Designing a minibinder for a lasso peptide biosynthesis B2 protein

The target is the lasso peptide biosynthesis B2 protein from Brevundimonas.

Target sequence: MEDLLRLAAEELLHPTSAPDDRIPPPALPSARLPAPPPIRPTLRDVATFAVIWIDAVRRRPTLLELSHRYARRAGRRSDPEALAARVEVFRQLLPLAPWTGACLLQAELLLRFVNAAGLDADWVFGVRTFPFLAHCWLQNGDQCVSEAPETLTVYRPILVI

Starting binder: QLKIEPYETPDGELLRIRVPGGNYLYLTKDEAKEIIKYAKKGDFDEDMYEIAKFLKKLLKAAQ

Folding the sequences together gives this model.
């Protein structure tokens, strides 16, 4: 442990040229999506959700596998009104599932659900220290997708996929 | 093939680690130490453990 961190500190903290990739550190969202219209799930929405739910709970992919699957989507923006409508349908469908896990599974389910409608969101991971906590959520630029921005202020975002 | 490299911000230096698929993980030194420490102990609820384990794997791959 200390040898890895010492090597990183001594070799990688020395000022060097800018890296080839200019993806900046992620930032916390501070806004919400717009209010969704009055909307109810269609039969197709139920079927879509069921297929996604069955696949996600049966396969149980590792986070590394998920990071490969979604890597090219970081930094993309979706139309906030369209996204808000799909998120509202998801919110109404989620309680109908037999088991939905916690932040990891729910973020995957939501991301796949909006992807089925041609929309996207950033999957963001955050931590805090002293004590250590970890969490993940979806955001669309500065807008929270799955949570309120007030609930995320304790975390420092560290990764977007 | 993961590399750890320094990244300067107005708030200080971060460790930057390239994630498979072209994104980056940005950690303070303290965060990296905490991830390694806590992921070993398994003291987390399921969400925290899954995330901590993932982050630890990335840190170890960057050796």
């Amino acid at each position: 442990m200390e040898d890895l961190l010492r090597l990183a500190a001594e070799e990688l903290l020395h000022p060097t040229s800018a890296p080839d990739d200019r993806i900046p550190p992620p930032a916390l969202p501070s806004a919400r999506l717009p209010a969704p219209p009055p909307i109810r799930p269609t039969l197709r929405d139920v079927a879509t959700f069921a297929v996604i739910w069955i696949d996600a709970v049966r396969r149980r992919p590792t986070l590394l596998e998920l990071s490969h699957r979604y890597a090219r989507r970081a930094g993309r923006r979706s139309d906030p009104e369209a996204l808000a409508a799909r998120v509202e349908v998801f919110r109404q469908l989620l309680p109908l599932a037999p088991w939905t896990g916690a932040c990891l599974l729910q973020a995957e389910l939501l991301l796949r659900f909006v992807n089925a409608a041609g929309l996207d969101a950033d999957w963001v991971f955050g931590v805090r220290t002293f004590p250590f906590l970890a969490h993940c959520w979806l955001q669309n630029g500065d807008q929270c997708v799955s949570e309120a921005p007030e609930t995320l202020t304790v975390y420092r975002p560290i990764l977007v996929i | 093939q993961l590399k750890i490299e320094p990244y300067e911000t107005p708030d200080g230096e971060l460790l930057r680690i390239r994630v498979p698929g072209g994104n980056y993980l940005y950690l303070t030194k303290d965060e990296a130490k905490e991830i390694i420490k806590y992921a070993k102990k398994g003291d987390f609820d399921e969400d925290m453990y899954e995330i901590a384990k993932f982050l630890k794997k990335l840190l170890k791959a960057a050796q």

All structures and changes in binding described here are computed predictions, not measurements.

Variant 1. L14E, L25Y and L27W, made in the starting design, are predicted to weaken binding greatly. Originally, binder Leu14 touches target Pro25, while binder Leu25 and Leu27 rest against target Ile158. The variant cannot be placed reliably on the target. Bulky rings may crowd the strand beside Ile158, but the new charge could also matter. The starting design remains the incumbent, the best so far.

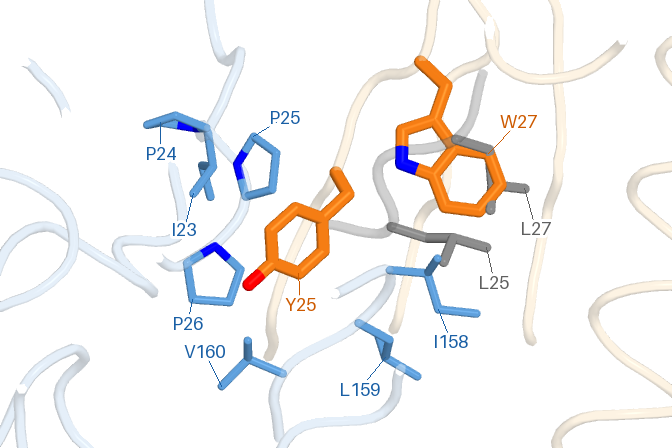
L25Y and L27W near target Ile158 and Leu159, with old side chains gray, new ones orange and target residues blue. These views use one predicted model apiece and draw its polar contacts as dashes; a bond that most other predictions lack is treated as absent in the text.

Variant 2. M48T and Q63L are expected to enhance affinity, and both carry forward. In the binder's second helix, Thr48 keeps methionine's contacts with target Phe132 and Leu133 and adds a hydrogen bond to the backbone of target Ala134. The binder's last residue, previously without a stable partner, now meets target Leu4. Either gain could explain the result.

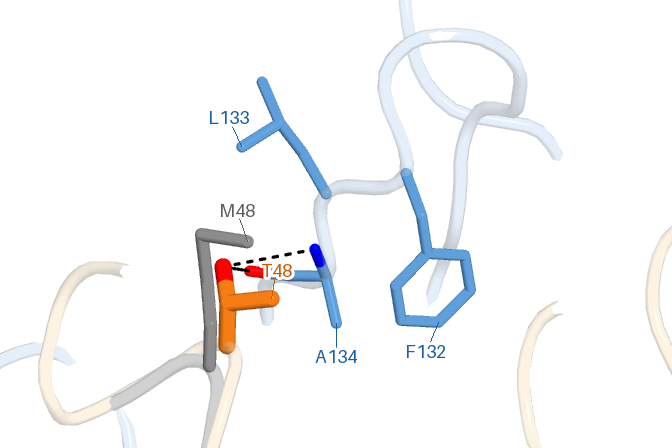
M48T beside target Phe132, Leu133 and Ala134.

Variant 3. L15Y with D47W gives a much poorer predicted binder. Binder position 15 makes no lasting contact either way. Binder Asp47 hydrogen-bonds to the backbone of target Cys103 and Leu104, whereas tryptophan only leans on them and reaches target Phe125 and Cys136. The added bulk probably cannot replace those bonds.

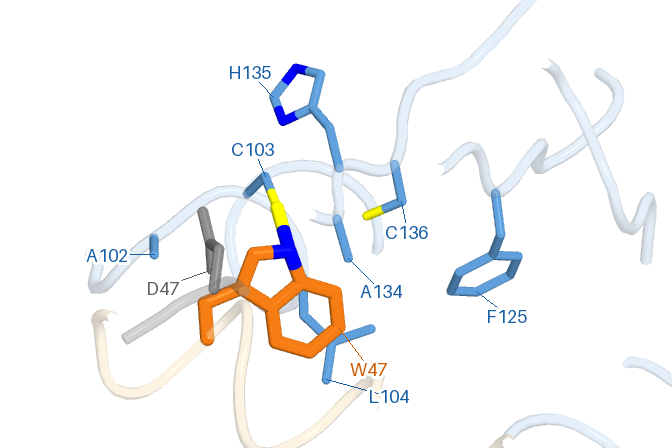
D47W among target Cys103, Leu104, Phe125 and Cys136.

Variant 4. I4F and Y38W leave predicted binding about the same and are not kept. Binder Phe4 finds target Leu13, where isoleucine had no steady partner, and binder Trp38 lies against target Phe132 as tyrosine did. A new hydrophobic contact need not improve a design.

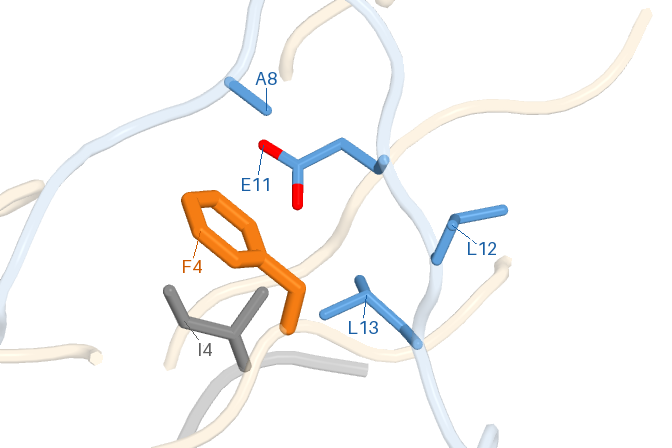
I4F near target Leu12 and Leu13.

Variant 5. Y26W and T48Y are expected to hurt. Binder Trp26 preserves the strand pairing with target Ile158 but loses tyrosine's hydrogen bond to the backbone of target Ile23. Binder Tyr48 likewise loses threonine's bond to target Ala134. Both sites may depend on a precisely placed hydroxyl.

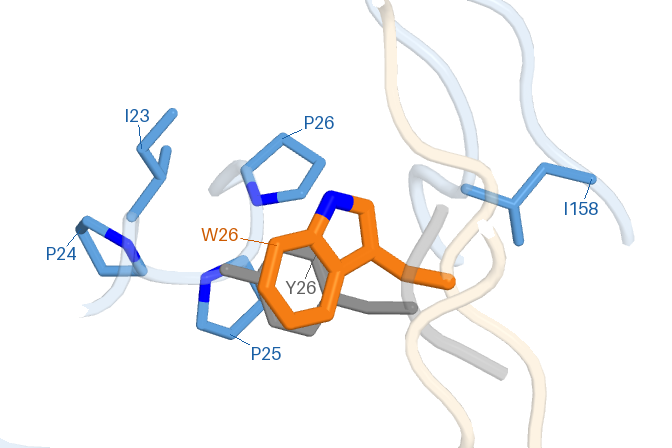
Y26W beside target Ile23, Pro24, Pro25, Pro26 and Ile158.

Variant 6. With L27M and D47L, the design ranks worse than the incumbent. Binder Met27 still touches target Ile158. Binder Leu47 gives up aspartate's backbone hydrogen bonds and instead contacts target Phe125 and Ala134 through Cys136. Together with variant 3, this suggests that position 47 needs a hydrogen-bond acceptor.

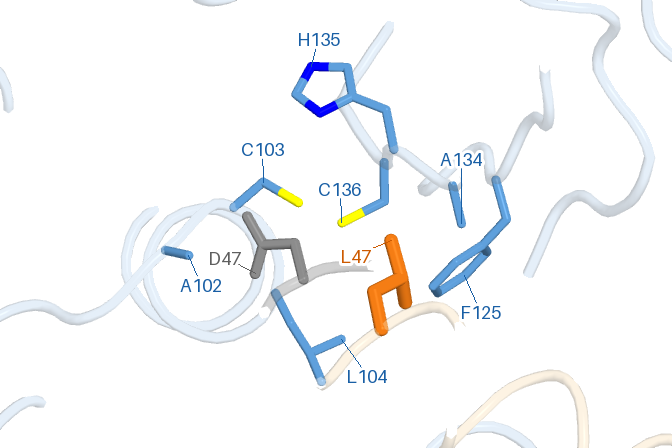
D47L near target Cys103, Leu104, Phe125 and His135.

Variant 7. E5V, P6R and I51D are expected to reduce affinity sharply. Binder positions 5 and 6 have little contact before or after. Binder Ile51 nestles among target Phe125, Ala134, His135 and Cys136, but aspartate retains only Ala134, and the binder shifts. Placing a charge in this largely hydrophobic patch is the likeliest cost.

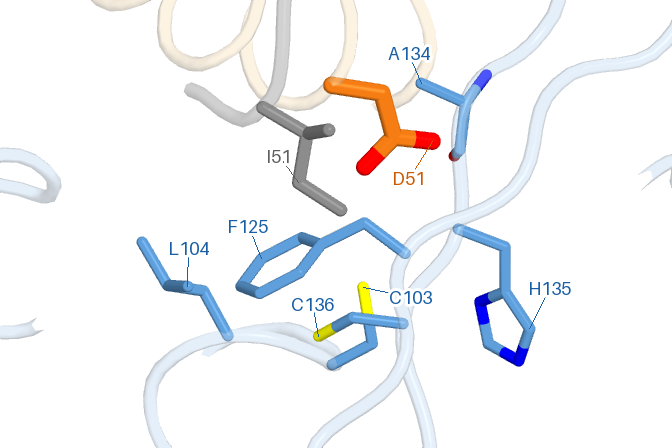
I51D among target Phe125, Ala134, His135 and Cys136.

Variant 8. E5R, L14A and R16K rank level with the incumbent, which stays. Binder Arg5 and Lys16 both form salt bridges with target Asp21, whereas the old Arg16 lay against target Asp20. Binder Ala14 loses leucine's faint contacts. The new charge pairs may gain little because water competes for them.

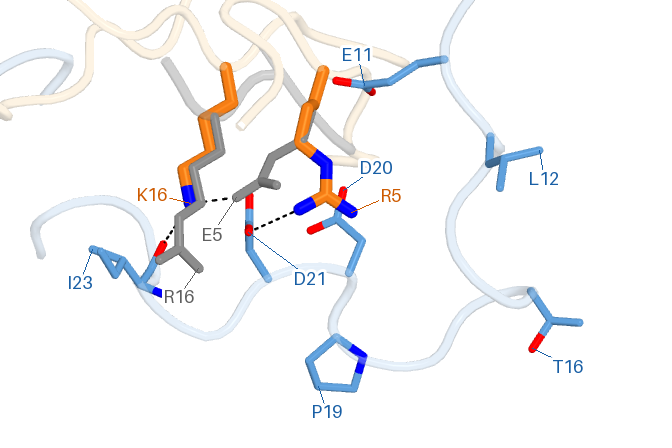
E5R and R16K near target Asp20 and Asp21.

Variant 9. P20A, L25N and Y26L are predicted to weaken binding severely. In the incumbent, binder Pro20 touches target Leu64, binder Leu25 covers target Ile158, and binder Tyr26 lies along target Pro24 to Pro26. No dependable pose emerges for the variant. Losing the strand's hydrophobic packing and tyrosine hydroxyl is a plausible cause, though no mutation is isolated.

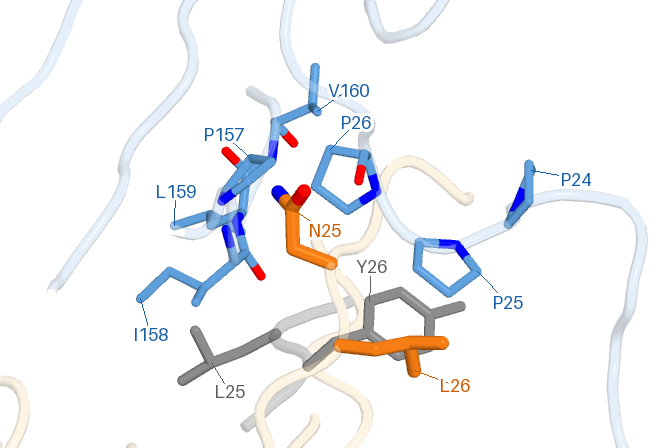
Y26L and L25N, laid onto the earlier design's pose, near target Pro25 and Ile158.

Variant 10. L2R, G21A and K33R make a better predicted binder, which becomes the incumbent. Where binder Leu2 only grazed target Leu12, arginine forms a salt bridge with target Glu11 and touches target His14. Binder Ala21 adds a methyl group against target His68 and Ala71. Binder position 33 stays marginal, so the other two mutations seem likelier contributors.

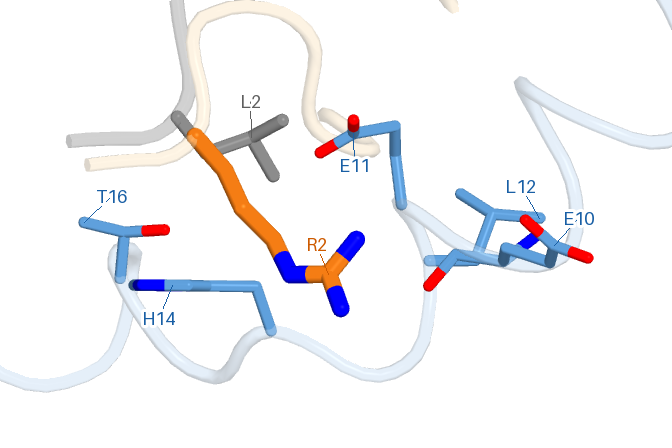
L2R beside target Glu11 and His14.

Variant 11. R16K, E31F and K37R are expected to hurt considerably. Binder Phe31 spreads across target Val127 to Thr129 and Phe132 but cannot keep glutamate's salt bridge with target Arg156. Binder Lys16 loses the bridge that arginine now makes to target Asp20, while binder position 37 is peripheral. The lost charge pairs probably outweigh the extra packing.

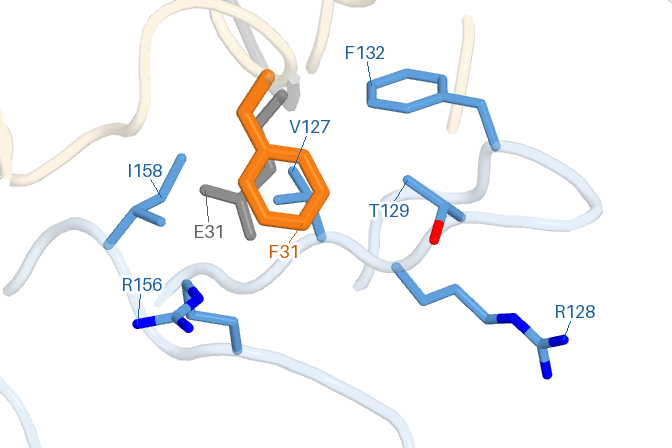
E31F among target Val127, Thr129, Phe132 and Arg156.

Variant 12. P6E, I35A and D45K make no appreciable difference to predicted affinity and are set aside. Binder Glu6 gains contact with target Leu12, binder Ala35 still reaches target Phe132, and binder Lys45 loses only a glancing touch on target Leu133. Position 35 appears to tolerate a smaller side chain.

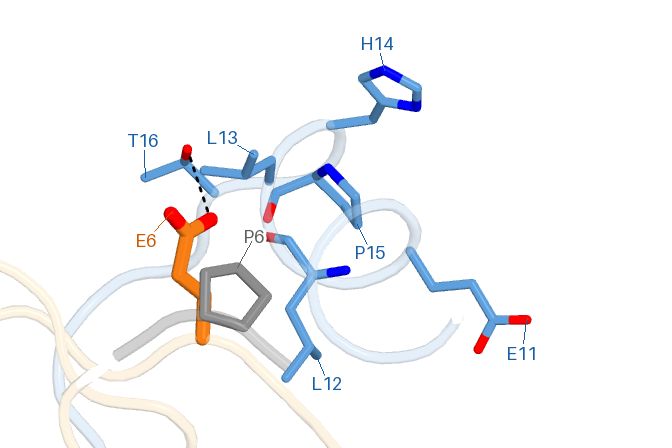
P6E near target Leu12 and His14.

Variant 13. Pairing P6E with E13P is expected to reduce affinity. Binder Glu6 now touches target Leu13, and binder position 13 has no stable target contact in either form. Since P6E was tolerated in variant 12, suspicion falls on the new proline, which lacks a backbone NH and may disturb the binder's second strand.

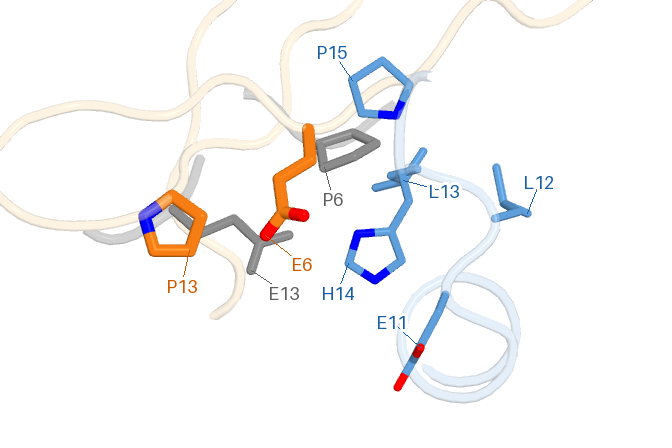
P6E and E13P, with target Leu12, Leu13 and His14.

Variant 14. P6E combined with K29E ranks worse. Binder Glu6 merely brushes target Thr16, and binder position 29 skims target Leu5 with either charge. Elsewhere, binder Asp47 loses its packing against target Leu104, but the contacts offer no clear explanation.

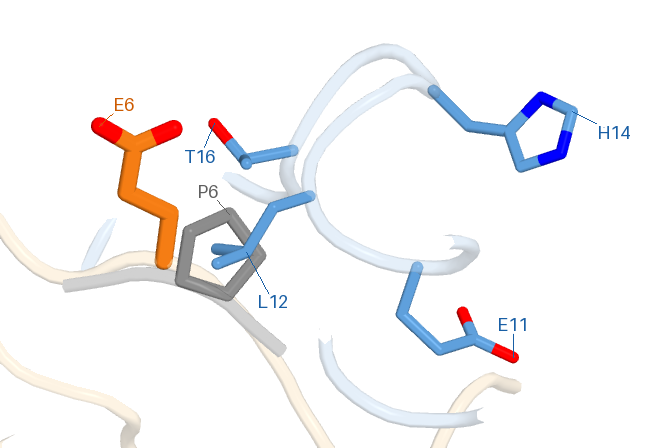
P6E near target His14 and Thr16.

Variant 15. After V19I and K37L, predicted binding is essentially unchanged, so the incumbent stands. Binder Ile19 hardly reaches target Leu159, just like valine. Binder Leu37 meets target Met1 more fully than lysine did, without evident benefit.

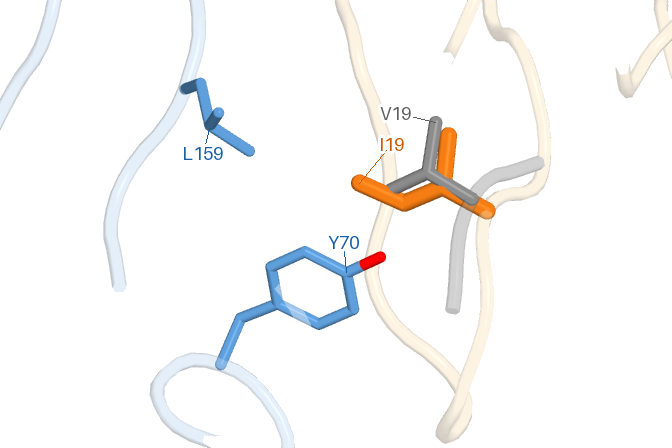
V19I near target Tyr70 and Leu159.

Variant 16. R2F and R16L yield a far poorer predicted binder. The salt bridges to target Glu11 and Asp20 disappear and the pose moves. Binder Phe2 finds no steady partner, while binder Leu16 rests against target Arg22. In line with variants 10 and 11, these acidic target residues appear to favor arginine partners.

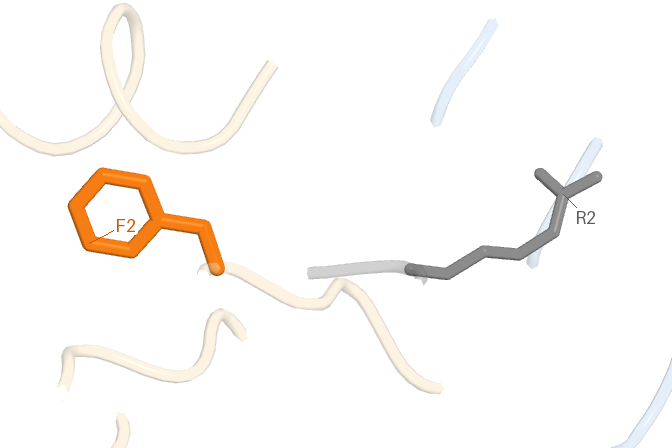
R2F, with the old binder laid onto the new pose and no target residue close enough to draw.

Variant 17. K3Q, L14F and E34R are predicted to weaken binding markedly. Binder position 3 remains unengaged, binder Phe14 trades target Pro25 for target Arg156, and binder Arg34 touches target Phe132 as glutamate did. Binder Ile35 and Phe44, however, lose contact with that ring. Disturbed packing there may contribute, but the responsible mutation is uncertain.

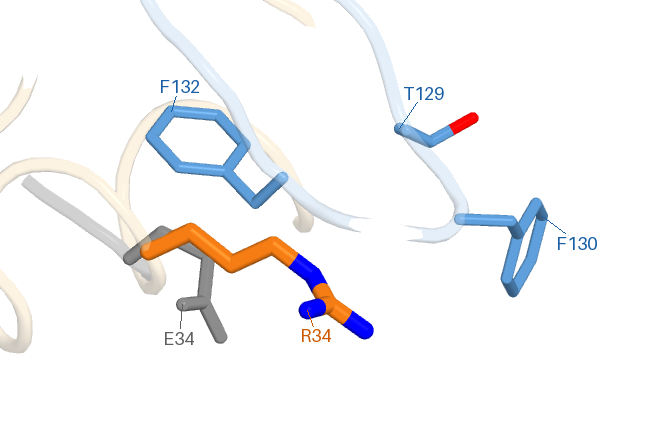
E34R beside target Thr129, Phe130 and Phe132.

The best design overall is variant 10, carrying L2R, G21A, K33R, M48T and Q63L. It ranks far better than the start, and its interface is predicted with confidence.

Final binder: QRKIEPYETPDGELLRIRVPAGNYLYLTKDEAREIIKYAKKGDFDEDTYEIAKFLKKLLKAAL

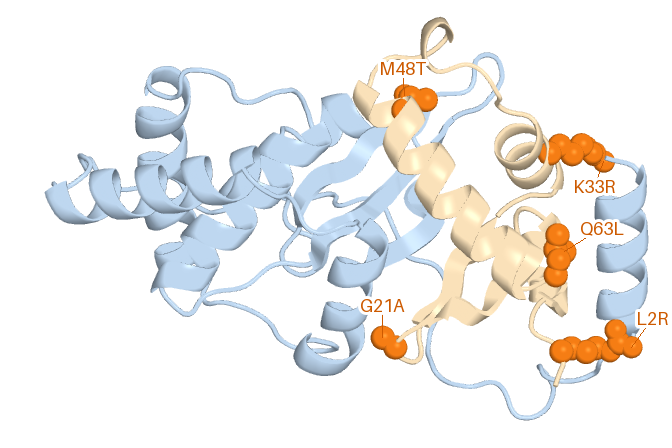
The final complex, with the target pale blue, the binder pale orange and side chains that differ from the start as orange spheres.

The predictions favor a binder whose third strand pairs with the target at Ile158. Leucines at binder positions 25 and 27 cover that residue, while binder Tyr26 lies on the target's proline-rich loop and hydrogen-bonds to its Ile23 backbone. In the second helix, they favor hydrophobic Ile51 against target Phe125, with small polar Asp47 and Thr48 bonding to the target's backbone. Around this core, they favor complementary charges: binder Arg2, Arg16 and Glu31 opposite target Glu11, Asp20 and Arg156, respectively. Nonpolar contacts from binder Ala21 and Leu63 may also help.

The predictions disfavor a charge at binder position 51, wholesale changes to the third strand, proline at position 13, and trading hydrogen bonds or salt bridges for hydrophobic bulk. Because the mutations come in groups, each preference at a single position remains an inference.